# Reading a nanobody interface on a STAS domain

The surface this nanobody covers combines a short strand, the loops around it and parts of nearby helices, with aromatic side chains set among polar ones. It belongs to a STAS domain-containing protein from Pseudoalteromonas.

Target sequence: MYQLPAELIINSVSELKETLLDLLSKQSSIELDISQVTRADTASIQLLCSLQKNLAETQQQITWHGNSNALFAAAKTLGVQDFLALSEQ

Starting nanobody: EVQLVESGGGLVQPGGSLTLSCAASGFTFSISFMAWYRQAPGKKRELVAGINSEGRAFYMDSVKGRFTISRDNAKNSVYLQMNSLRAEDTAVYYCARISASRGPPRTARFSWGQGTLVTVSS

All structures and outcomes here are computed predictions rather than measurements, and real binding may differ. Residues are numbered sequentially along each chain, not by an antibody scheme.

At the start, the binder's F33, L47 and I98 gather around the target's F83, while the binder's CDR3 loop runs along target residues Q61 to N67. Each trial makes one replacement in the parent sequence, meaning the best design so far.

## 1. F33M

Does the F33M variant retain, exceed or fall short of the binding of the parent sequence? It is predicted to fall far short.

F33, in CDR1, rests against the target's helical residues D82 and F83. With methionine there, the binder has no reliable placement. Methionine is hydrophobic but flexible, so it may be a poor substitute for a flat, rigid ring. F33 stays.

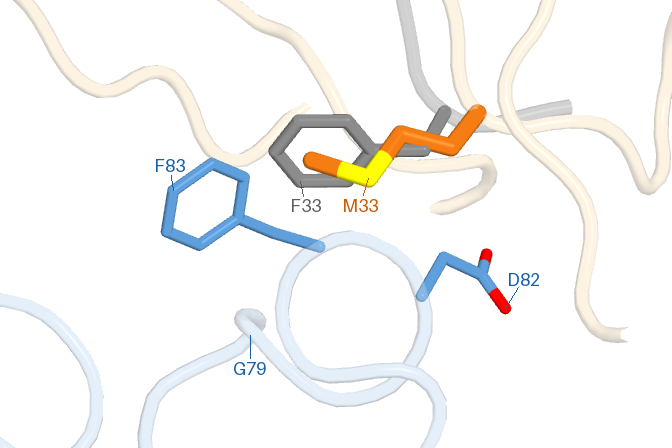
F33M beside target G79, D82 and F83, with the old side chain gray, the new one orange and the target's residues blue. Here and below, any dashes link polar atoms that lie close in one sampled model; the text counts only contacts that most of the models share.

## 2. S101G

Is it true that S101G would leave binding unaffected? No, predicted binding drops sharply.

S101, in CDR3, only grazes the target's Q89, yet the glycine variant yields no dependable complex. So faint a contact does not explain the loss, though glycine may loosen the loop. Serine is kept.

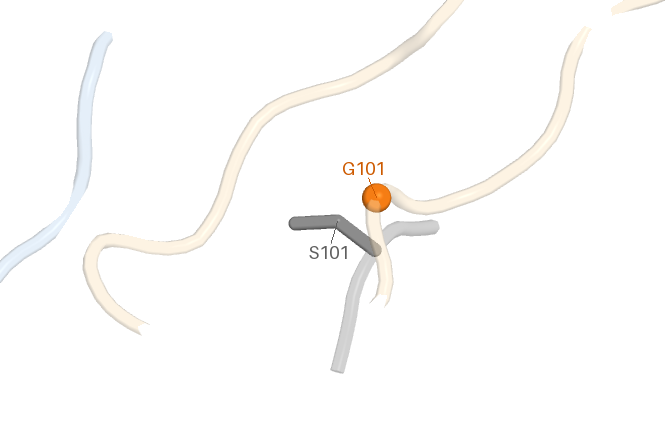
S101G, with no target residue close enough to be drawn.

## 3. P105G

Does P105G reduce the binder's affinity for the target? Yes, it greatly reduces the predicted affinity.

P105, in CDR3, lightly brushes the target strand at T63, W64 and H65. With glycine, the binder's position becomes uncertain. Proline restricts the backbone and glycine frees it, so loop shape may matter more here than contact. The replacement is dropped.

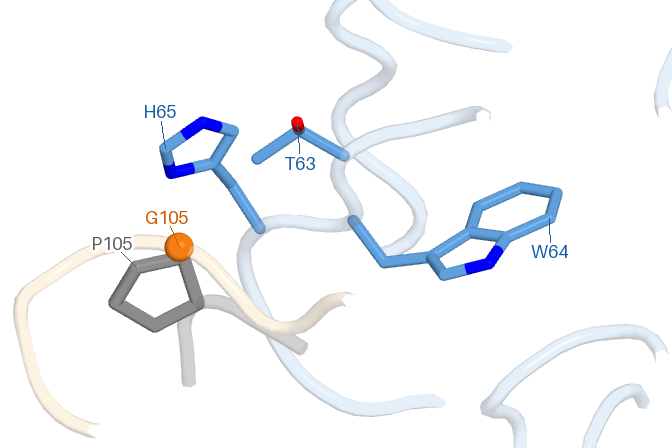
P105G next to target T63, W64 and H65.

## 4. S101Y

Suppose S101Y is swapped in: would that be an upgrade for binding? No, it is a large predicted downgrade.

Serine's faint contact with target Q89 gives way to a complex too uncertain to interpret. Since removing the side chain and enlarging it both fare badly, the loop may need something small and polar here. S101 remains.

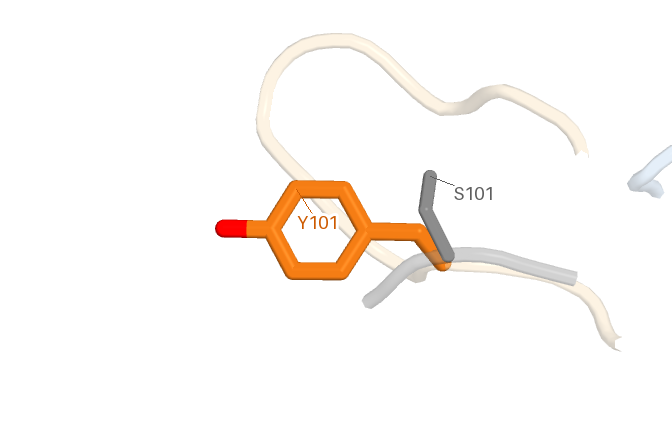
S101Y, with no target residue near enough to appear.

## 5. P105I

What verdict describes the predicted binding consequence of P105I? Decline, and a steep one.

Isoleucine offers hydrophobic bulk where proline skims target T63, W64 and H65, but no credible binding arrangement emerges. A nonpolar side chain apparently cannot stand in for proline's ring, which is retained.

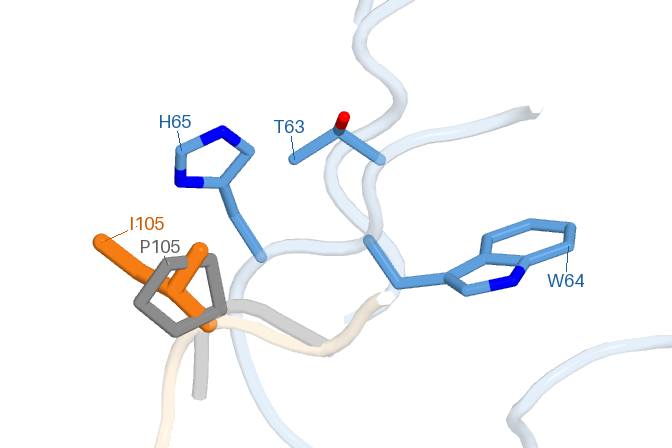
P105I alongside target T63, W64 and H65.

## 6. F33S

What effect does F33S have on the binder's affinity? Computed affinity decreases greatly.

Serine is small and polar, with little to offer where phenylalanine lies against target D82 and F83, and the binder can no longer be placed with confidence. Together with F33M, this suggests that the site favors an aromatic ring. The parent sequence stands.

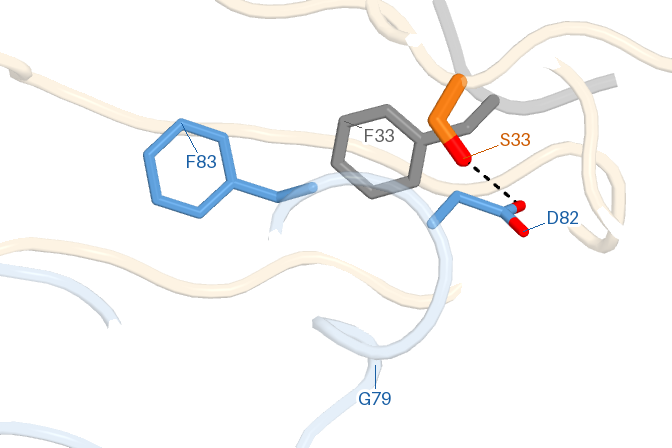
F33S near target G79, D82 and F83.

## 7. R102T

Does the R102T variant match, surpass or trail the parent sequence in binding? It is predicted to trail by a wide margin.

R102, in CDR3, makes only glancing contact with Q89, the target's last residue. Threonine removes both length and positive charge, and leaves no trustworthy complex. The contact alone does not account for this. Arginine stays.

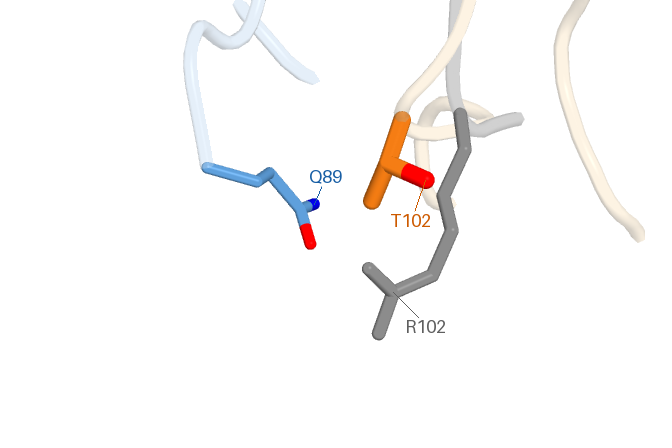
R102T with target Q89.

## 8. P104G

Would P104G leave binding as it is? No, binding is expected to drop heavily.

P104, in CDR3, sits against target H65 and G66, where the strand gives way to a loop. The glycine variant has no well-defined placement. Losing the ring probably costs both a packing surface and backbone stiffness, so P104 is kept.

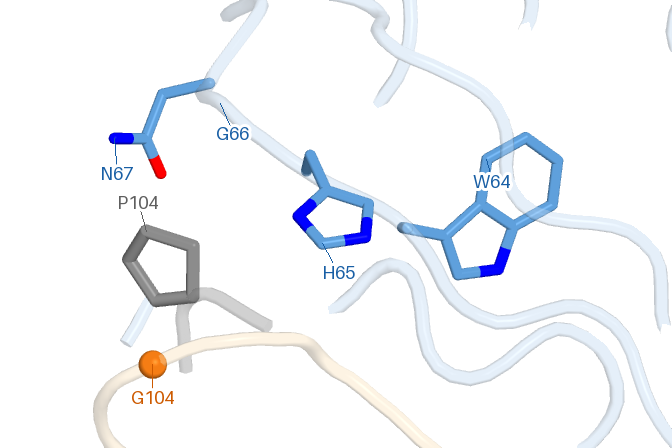
P104G beside target W64, H65, G66 and N67.

## 9. R102S

Does R102S weaken the binder's hold on the target? Yes, the modelled hold is far weaker.

As with threonine, arginine's marginal contact with target Q89 gives way to an unreliable complex. Both replacements are short and neutral, so reach or charge may matter, but these trials cannot separate the two. R102 remains.

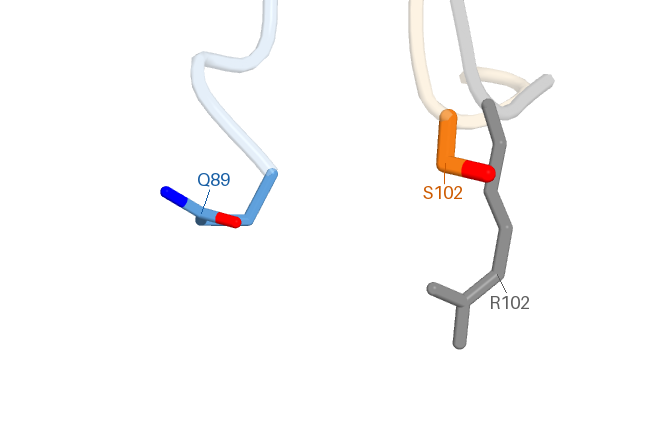
R102S near target Q89.

## 10. P105H

If P105H were introduced, would binding be upgraded? No, the prediction is a severe downgrade.

Histidine could in principle stack or hydrogen-bond near target T63, W64 and H65, which proline only brushes, yet no convincing arrangement results. This again points to proline's backbone constraint, and the replacement is set aside.

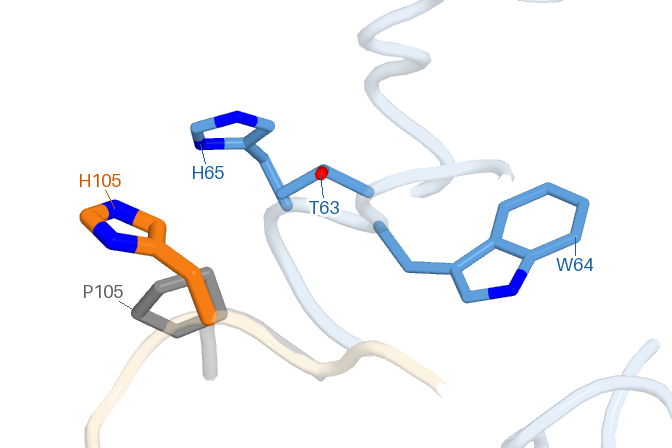
P105H by target T63, W64 and H65.

## 11. T107W

What is T107W expected to mean for binding? Decline, by a large amount.

T107, in CDR3, nestles against target Q61 and T63. With tryptophan, the binder's placement is in doubt. The large ring may simply not fit where compact threonine does. T107 stays.

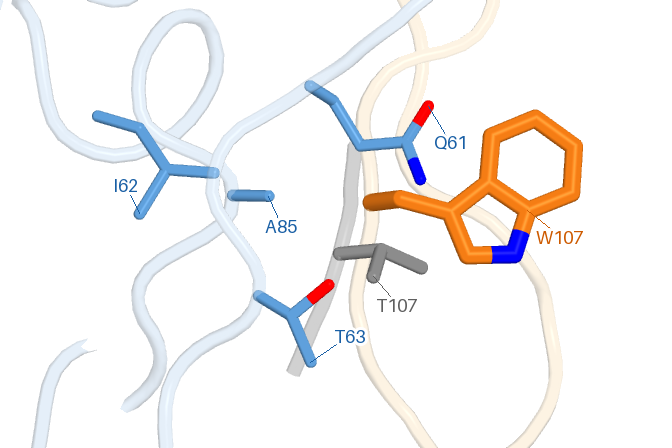
T107W among target Q61, I62, T63 and A85.

## 12. A108P

How does A108P affect affinity for the target? Predicted affinity decreases steeply.

A108, in CDR3, hydrogen-bonds through its backbone to target Q61. The proline variant gives no dependable structure of the pair. Proline lacks a backbone NH and restricts the chain's angles, either of which could disturb that bond. It is not adopted.

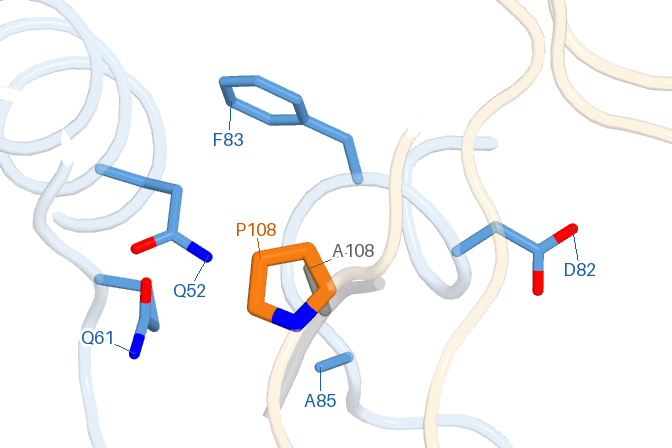
A108P with target Q52, Q61, D82, F83 and A85.

## 13. T107S

Does the T107S variant keep, exceed or fall below the binding of the parent sequence? It is computed to fall far below.

Serine preserves the hydroxyl and loses just a methyl group, yet the binder no longer has a clear position. Given the tryptophan result, the fit against target Q61 and T63 seems to depend on threonine's size and branching, which also favors an extended backbone. The parent sequence is still the starting design.

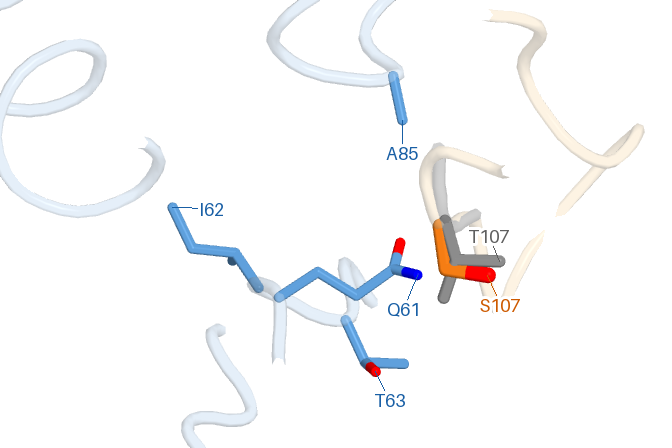
T107S beside target Q61, I62, T63 and A85.

## 14. R106Y

Is it true that R106Y would make no difference to binding? No, predicted binding rises.

R106, in CDR3, forms a backbone-to-backbone hydrogen bond with target W64 and lies against W64 and F72. It also hydrogen-bonds to the target's N67 and to its backbone at G66 and S87. Tyrosine gives up the bonds to G66 and S87, keeps the other contacts and adds packing against N67. Elsewhere, binder A100 gains contact with target S87, while binder P104 loses its packing against target H65.

An aromatic ring with a polar tip plausibly suits this aromatic patch better than a flexible, charged chain, even at the cost of hydrogen bonds. R106Y enters the parent sequence.

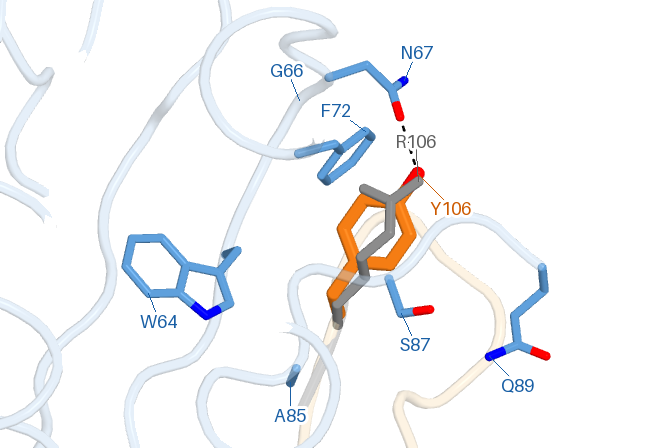
R106Y among target W64, G66, N67, F72 and S87.

## 15. A108Q

Does A108Q reduce the binder's affinity? No, it raises the predicted affinity greatly.

Glutamine preserves the backbone hydrogen bond that alanine makes to target Q61. Its longer side chain also rests against Q61 and hydrogen-bonds to the target's backbone at F83. The gain probably comes from adding these contacts while leaving the binder's backbone free to bond, which proline may not have allowed. A108Q is carried forward with R106Y.

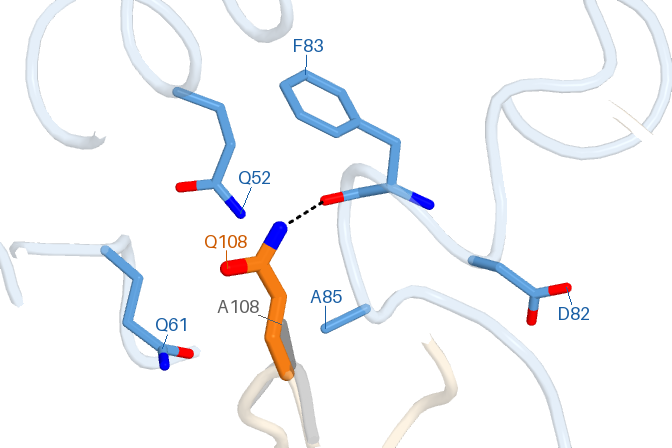
A108Q near target Q52, Q61, D82, F83 and A85.

## 16. S99R

Suppose S99R is added: would that be an upgrade? No, predicted binding makes it more of a wash.

S99, in CDR3, just reaches target D82. Arginine grazes both D82 and Q89 without forming a salt bridge, and the backbone hydrogen bond from binder R45 to target Q59 is lost. Bringing opposite charges near each other is apparently not enough. The parent sequence keeps S99.

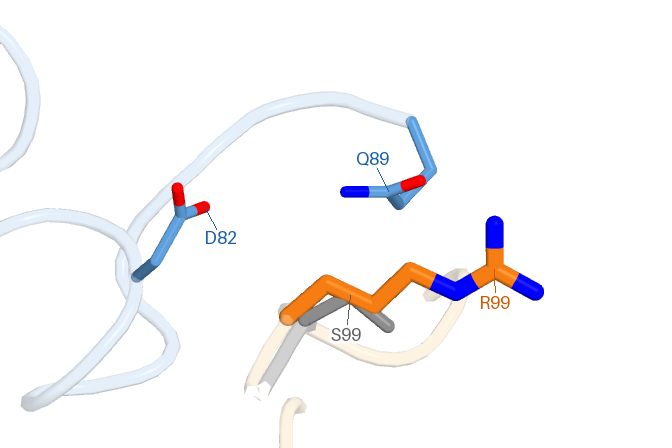
S99R with target D82 and Q89.

## 17. P105M

Which verdict sums up the expected effect of P105M on binding? Decline, and a large one.

In this parent sequence, P105 presses against target H65. Methionine leaves the binder without a reliable placement, even with Y106 and Q108 present. Like glycine, isoleucine and histidine, it lacks the backbone-closing ring that probably shapes this loop. Proline stays.

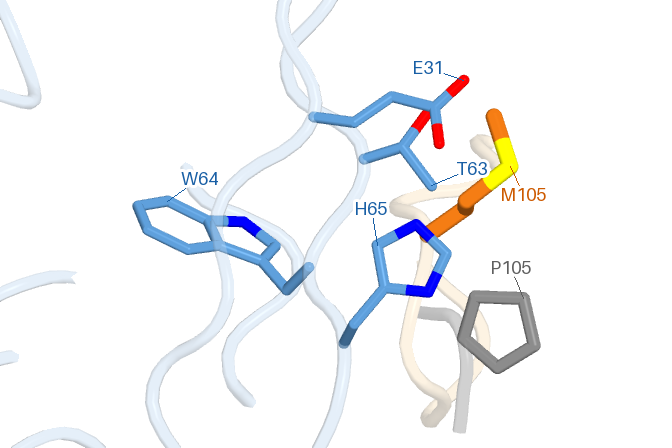
P105M laid onto the earlier design's pose, with target E31, T63, W64 and H65.

## What this target wants from a binder

The best design carries R106Y and A108Q. It is predicted to bind far better than the start, with a confidently modelled interface.

Final sequence: EVQLVESGGGLVQPGGSLTLSCAASGFTFSISFMAWYRQAPGKKRELVAGINSEGRAFYMDSVKGRFTISRDNAKNSVYLQMNSLRAEDTAVYYCARISASRGPPYTQRFSWGQGTLVTVSS

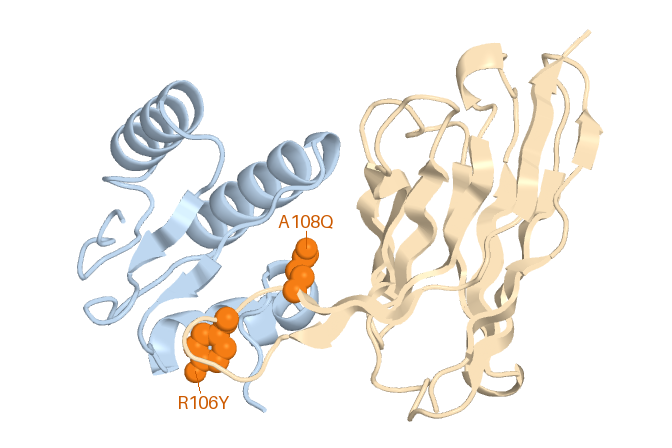
The whole final complex, with the target pale blue, the binder pale orange and the side chains changed by R106Y and A108Q as orange spheres.

The predictions favor a CDR3 that hydrogen-bonds through its backbone to target W64 and Q61. Along it, they favor tyrosine at binder position 106 against target W64, N67 and F72, compact threonine at 107, and glutamine at 108 to reach the target's backbone at F83.

They also favor an aromatic ring at binder position 33, which joins binder L47, F58 and I98 in a hydrophobic cluster around target F83. Those neighbors are untested, as is binder M60 against target K53 and E57, so their value is inferred from contacts alone.

The predictions disfavor replacing the binder's P104 or P105, shortening R102, putting glycine or tyrosine at 101, shrinking or greatly enlarging T107, and placing proline at 108. Several of these residues make little contact in the starting design, so a light contact is no sign that a position is free to change: it may help hold the loop in the shape that fits the target.